The target was a DUF4129 domain-containing protein.

Target sequence: MAASPIGSFPSQVGAAQLVWLIRAAAEGEISPQDFVKSFRDVHEVNEAAGRIRYDSREQARLVWDVLWELEYYSPDPSKEENPEDWNSLETVMKTVKRSAAKLAELQK

Starting minibinder sequence: MEEIVDELFEVAMSLKEGSSSKFESFLAKYLGAEMSGLAKEVFEAYKNGEISETELIKILAAIYLIVKKILKQ

Predicted structure:
């Protein structure tokens, strides 16, 4: 039984869940704000449960790029003490779209 | 700077594979050989389950910002 809060969200494979979220955000199925609020939590829960297995090193890197950008995400970098240290929502979403495109190419 | 992110991805992968040597080399290259103790301490905490992969990524991101600031000077 799938208990996903995001519709057809895969229930058994954490890497597939992360890939799904990246594609869904890139395609506009979930908002950028919802993506940012949920992506790290989904990663943390699945990683703690030992459920994350990537199909390839490239898939791992494409997901990692998004996680990496999120570590220093700010909704308004100009309000941070060191604005240059922070990623705007626009920067995060550029990475999400780039990773989504490359992830889709891997699945062909 | 993208080269440094590439190196840190490889550091993260090697730590997951059970080796601190790339992390030690990274810190020695950018921050000085005296930082090897930090690499080993973080590795032991990760292997012991005291820090998660999410926390490891956070630590590597903080290190990246330090290195980025040093290289800007």

All structures and outcomes described here were computed, and none was measured in an experiment.

## Variant 1: Thr54 and Lys58

The binder received serine in place of Thr54 and arginine in place of Lys58. Both original residues grazed target Glu71, and the threonine also brushed His43, Glu44 and Glu47. Predicted binding was about the same, so the starting design remained the incumbent. Ser54 hydrogen-bonded to target His43 and Arg58 formed a salt bridge with Glu71, perhaps only repaying the cost of displacing water.

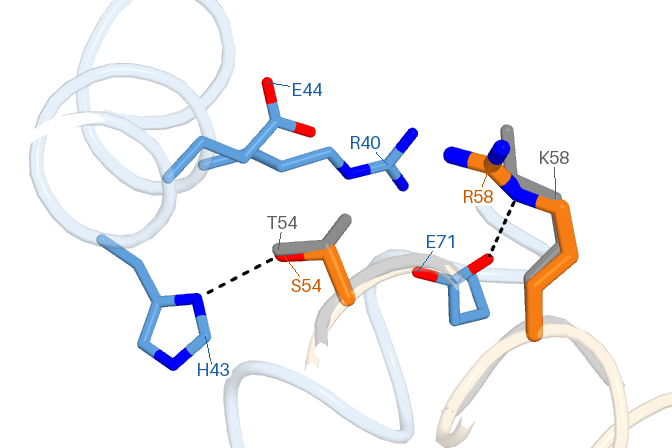
Serine and arginine in place of binder Thr54 and Lys58, with old side chains gray, new ones orange, and target Arg40, His43, Glu44 and Glu71 blue. These views use one predicted model apiece and draw its polar contacts as dashes; the discussion ignores those that don't recur across predictions.

## Variant 2: Ala62 and Lys69

Leucine went in place of binder Ala62, which skimmed target Tyr72, and asparagine in place of Lys69, which formed a salt bridge with target Asp85. This variant was predicted to bind more weakly. It could not be placed reliably on the target, though losing the charge pair was a plausible cause.

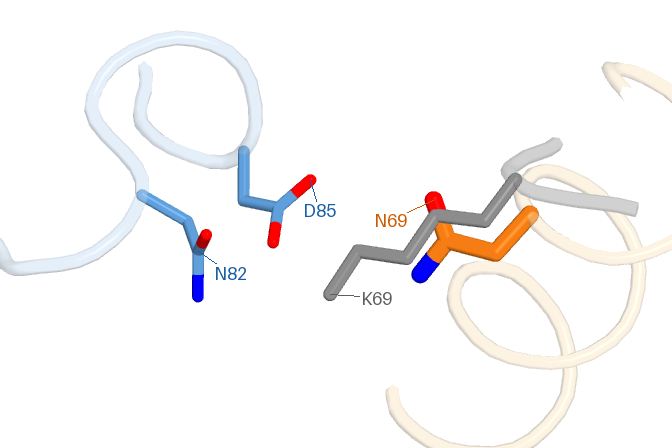
Asparagine in place of binder Lys69, with target Asn82 and Asp85.

## Variant 3: Val5 and Leu65

The mutations were alanine in place of Val5, which rested on target Trp64 and Trp68, and methionine in place of Leu65, which lay against target Tyr72 and Asp85. Predicted binding was far weaker, with no dependable bound structure. Alanine may have covered the tryptophans poorly, but the flexible methionine could also have contributed.

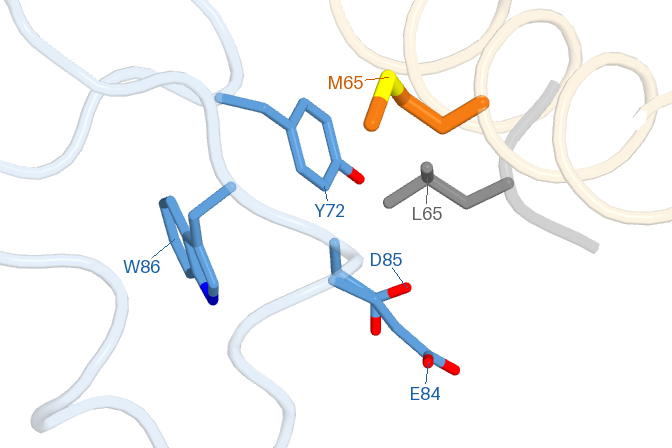
Methionine in place of binder Leu65, with target Tyr72, Glu84, Asp85 and Trp86.

## Variant 4: Glu10 and Glu53

This variant carried lysine in place of Glu10, a salt-bridge partner of target Arg57, and aspartate in place of Glu53, which touched target His43 and the like-charged Glu47. It was expected to bind more weakly. Its geometry was uncertain, but lysine may have turned attraction to Arg57 into repulsion.

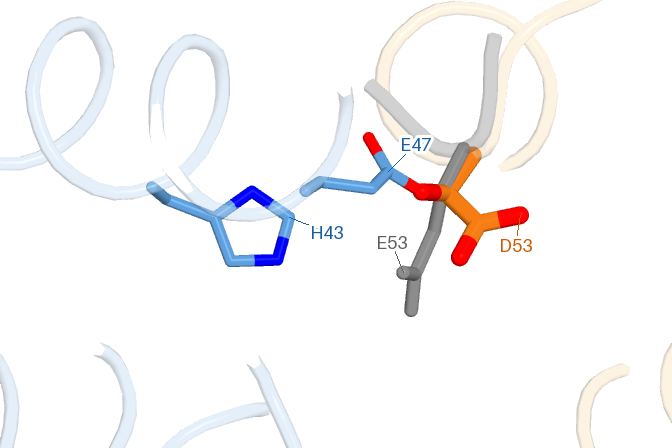
Aspartate in place of binder Glu53, with target His43 and Glu47.

## Variant 5: Thr54

Serine in place of Thr54 was tried alone, at the position grazing target His43, Glu44, Glu47 and Glu71. Predicted binding hardly moved. Serine also made only glancing contacts, suggesting that threonine's methyl group mattered little.

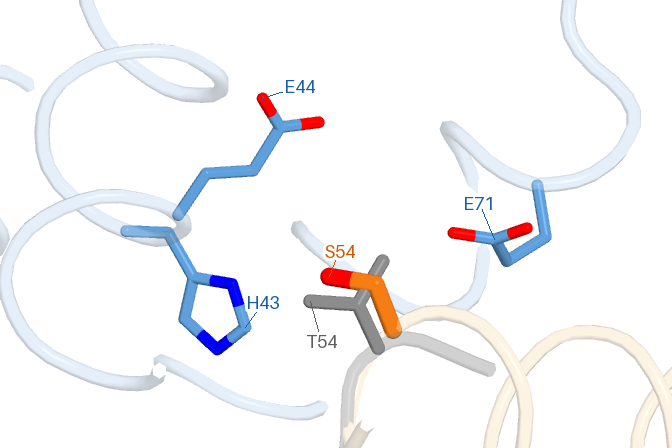
Serine in place of binder Thr54, with target His43, Glu44 and Glu71.

## Variant 6: Ile57

The binder's fourth helix took leucine in place of Ile57, which leaned on target Glu71. The variant was predicted to bind more tightly and became the incumbent. Leu57 kept that contact and also reached target Trp64, Leu67 and Trp68. Leucine is the same size as isoleucine but branches farther from the backbone, which probably suited this hydrophobic patch.

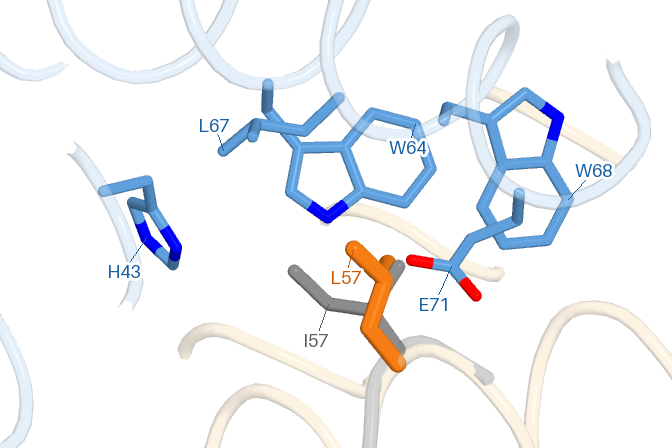
Leucine in place of binder Ile57, with target Trp64, Leu67, Trp68 and Glu71.

## Variant 7: Phe9 and Glu10

The first helix received tyrosine in place of Phe9 and leucine in place of Glu10. The phenylalanine nestled among target Arg57, Ala60, Arg61 and Trp64, while the glutamate paired with Arg57. Together the mutations were predicted to weaken binding greatly, and no trustworthy arrangement emerged. A crowded hydroxyl, the missing salt bridge or both might have been responsible.

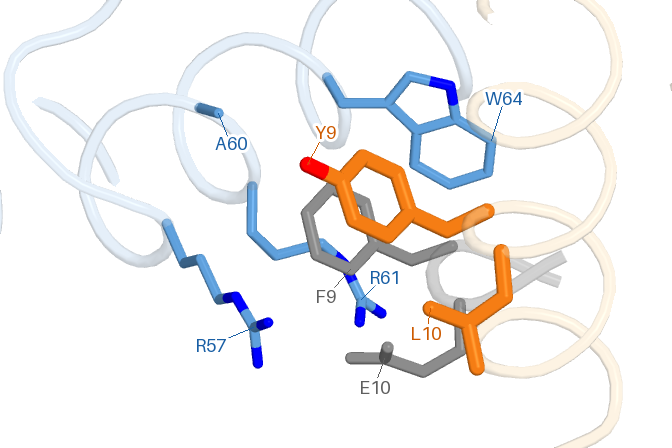
Tyrosine and leucine in place of binder Phe9 and Glu10, with target Arg57, Ala60, Arg61 and Trp64.

## Variant 8: Glu53 and Leu60

Serine went in place of Glu53, which touched target Glu47, and aspartate in place of Leu60, which lay on target Trp68. The variant was predicted to bind about as tightly as the incumbent, which stayed. Ser53 still met Glu47, but Asp60 scarcely reached Trp68. Binder Glu17 and Leu57 also lost contacts with target Arg57 and Trp64, respectively. Relief of charge repulsion at Glu47 may have offset these losses.

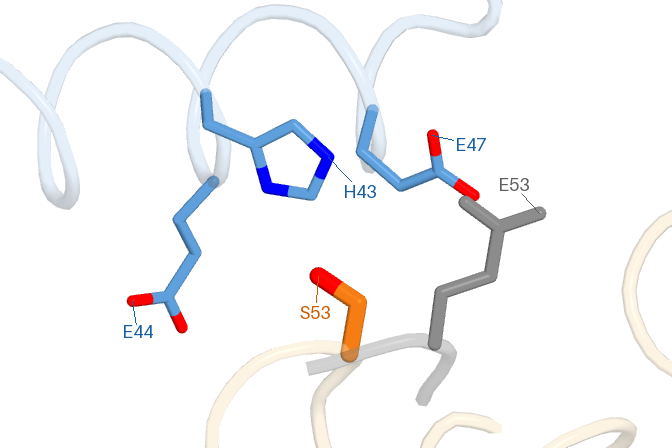
Serine in place of binder Glu53, with target His43, Glu44 and Glu47.

## Variant 9: Phe43 and Leu60

Glutamine in place of Phe43, a third-helix residue without lasting target contact, accompanied tyrosine in place of Leu60, which touched target Trp68. Predicted binding was essentially unchanged, and neither was kept. Tyr60 still covered Trp68, suggesting room for a ring, although binder Ala61 lost its contact there and Lys69 its bridge to target Asp85.

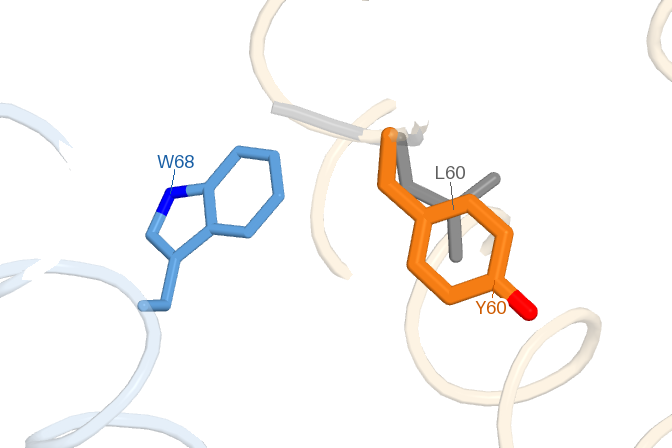
Tyrosine in place of binder Leu60, with target Trp68.

## Variant 10: Leu57 and Tyr64

Here the binder had tyrosine in place of Leu57, which contacted target Trp64, Leu67, Trp68 and Glu71, and leucine in place of Tyr64, which rested on Trp68. It was predicted to bind far more weakly. Its contacts could not be established, but tyrosine may have overfilled the patch, or Trp68 may have lost a useful aromatic neighbor.

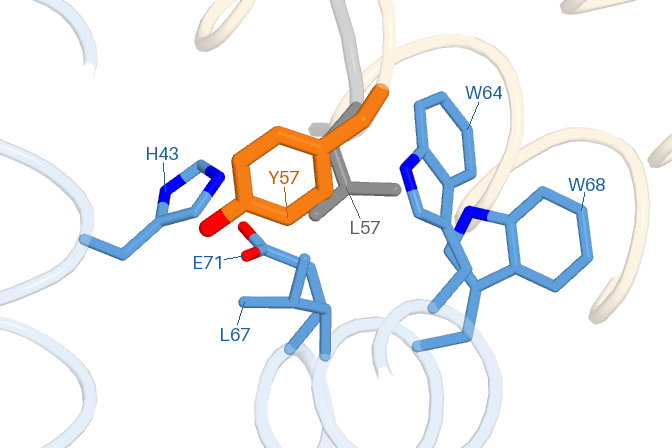
Tyrosine in place of binder Leu57, with target Trp64, Leu67, Trp68 and Glu71.

## Variant 11: Thr54 and Lys58

Serine in place of Thr54 returned, now with histidine in place of Lys58. The threonine brushed target His43, Glu44 and Glu47, and the lysine Glu71. Tighter binding was predicted, and both mutations were carried forward. Ser54 only grazed target Glu71, whereas His58 hydrogen-bonded to it and lay against Tyr72. Since serine alone had been neutral earlier, histidine was the likelier contributor, its compact polar ring perhaps fitting better than lysine or arginine.

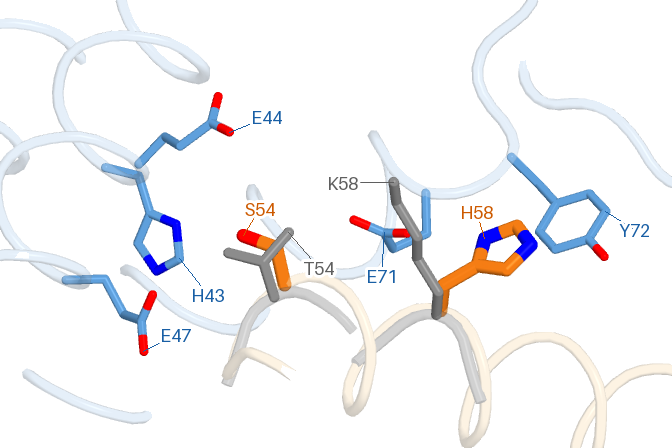
Serine and histidine in place of binder Thr54 and Lys58, with target His43, Glu44, Glu71 and Tyr72.

## Variant 12: Phe9 and Glu10

Tyrosine in place of Phe9, amid target Arg57, Ala60, Arg61 and Trp64, was combined with aspartate in place of Glu10, a partner of Arg57. The prediction was for much weaker binding, without a reliable structure. Because the negative charge survived this time, suspicion fell on the tyrosine shared with variant 7, though aspartate may have been too short to bridge.

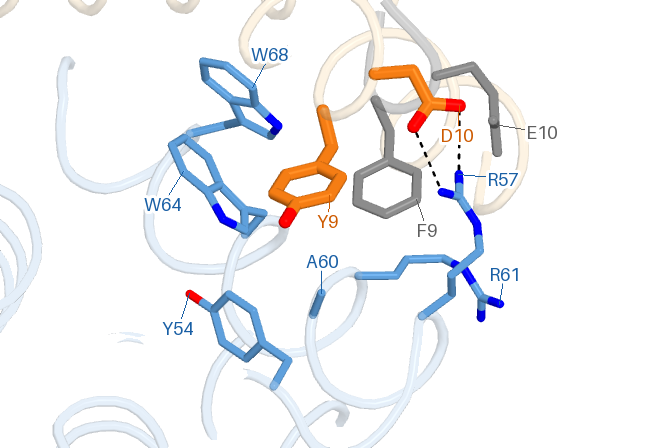
Tyrosine and aspartate in place of binder Phe9 and Glu10, with target Arg57, Ala60, Arg61 and Trp64.

## Variant 13: Tyr64 and Ile66

Phenylalanine went in place of binder Tyr64, which sat on target Trp68, and methionine in place of Ile66, which had no persistent target contact. Predicted to bind more tightly, this variant became the incumbent. Phe64 still sat on Trp68 and Met66 remained uninvolved, so the contacts did not explain the gain.

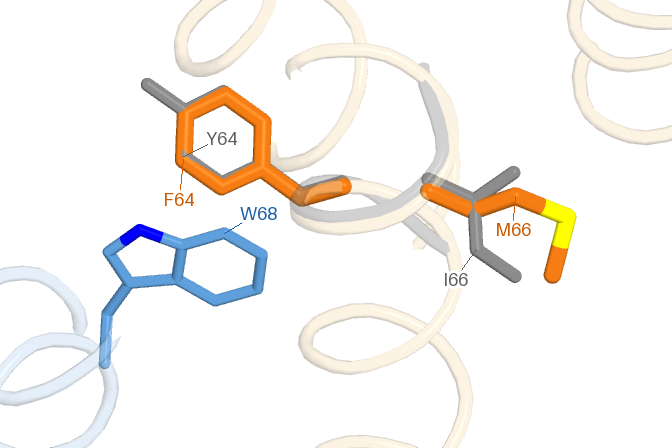
Phenylalanine and methionine in place of binder Tyr64 and Ile66, with target Trp68.

## Variant 14: Val5

The sole mutation was leucine in place of Val5, which touched target Trp64 and Trp68. The resulting binder was predicted to bind more weakly. Leu5 touched the same tryptophans, leaving the cause unclear, although its extra bulk may have fitted less comfortably.

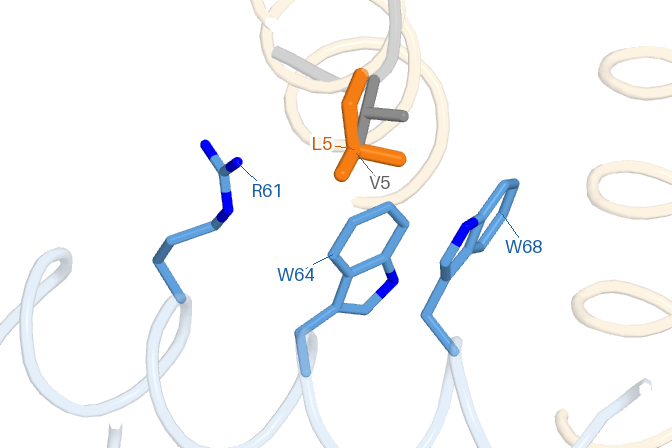
Leucine in place of binder Val5, with target Arg61, Trp64 and Trp68.

## Variant 15: Glu17 and Leu57

The binder received methionine in place of Glu17, which paired with target Arg57, and alanine in place of Leu57, which spanned target Trp64, Leu67, Trp68 and Glu71. Modelled binding weakened. Met17 made no lasting contact, Ala57 merely skimmed Trp68 and Glu71, and binder Val5 slipped off Trp68. Either the lost salt bridge or the thinner packing could have accounted for it.

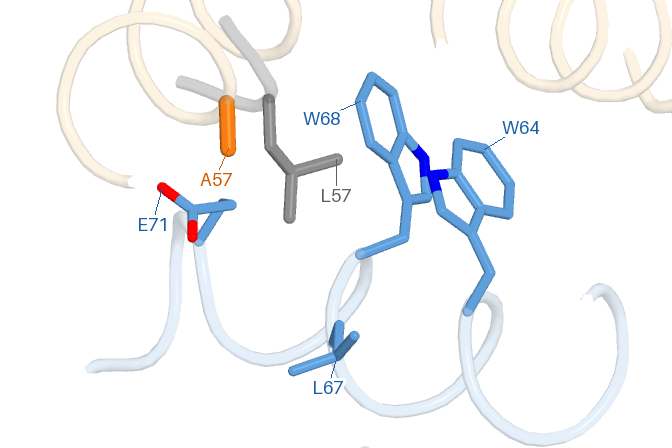
Alanine in place of binder Leu57, with target Trp64, Leu67, Trp68 and Glu71.

## Variant 16: Ala12 and Lys69

Asparagine went in place of Ala12, which grazed target Trp64, and arginine in place of Lys69, the partner of target Asp85. The variant was predicted to bind more tightly, and both mutations were kept. Asn12 hydrogen-bonded to Trp64, while Arg69 preserved the salt bridge. The new bond or arginine's broader charged group may have helped, but neither was tried alone.

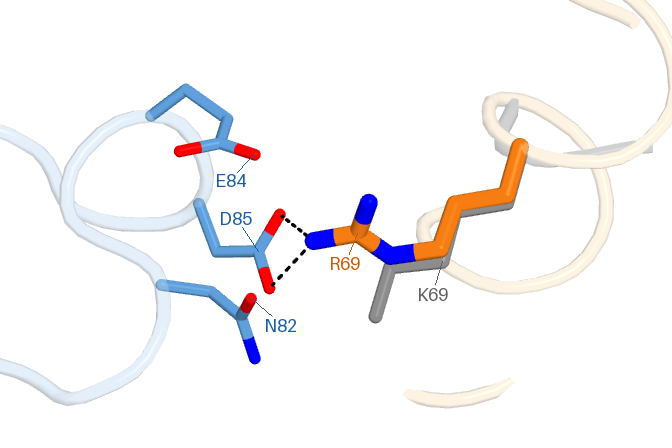
Arginine in place of binder Lys69, with target Asn82, Glu84 and Asp85.

## The resulting design

Variant 16 was the best overall and was predicted to bind far more tightly than the starting design. It had acquired Asn12, Ser54, Leu57, His58, Phe64, Met66 and Arg69.

Final sequence: MEEIVDELFEVNMSLKEGSSSKFESFLAKYLGAEMSGLAKEVFEAYKNGEISESELLHILAAIFLMVKRILKQ

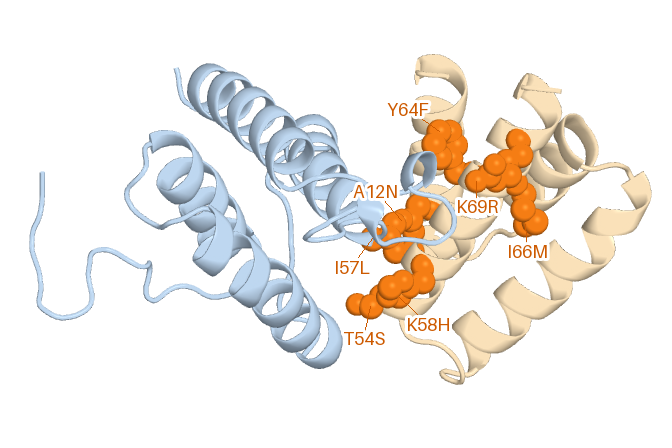
The final complex, with the target pale blue, the binder pale orange and side chains that differ from the start as orange spheres.

## What the predictions favored

The predictions favored hydrophobic cover for target Trp64 and Trp68, supplied by binder Val5, Leu8 and Phe9 on the first helix and Leu57, Leu60, Ala61 and Phe64 on the fourth. Shape mattered: single mutations showed a preference for leucine over isoleucine at binder position 57 and valine over leucine at position 5. Position 60 appeared more tolerant.

Around that core, the favored design matched charges, with binder Asp6 facing target Arg61, Glu10 and Glu17 facing target Arg57, and Arg69 facing target Asp85. Compact polar side chains, Asn12 and His58, hydrogen-bonded to target Trp64 and Glu71, respectively, although extra polar contacts did not always help.

The predictions argued against tyrosine at binder position 9, alanine at 5, very large or small residues at 57, and removing the charge partners at 10 and 69. These cautions were less certain, because each came from paired mutations.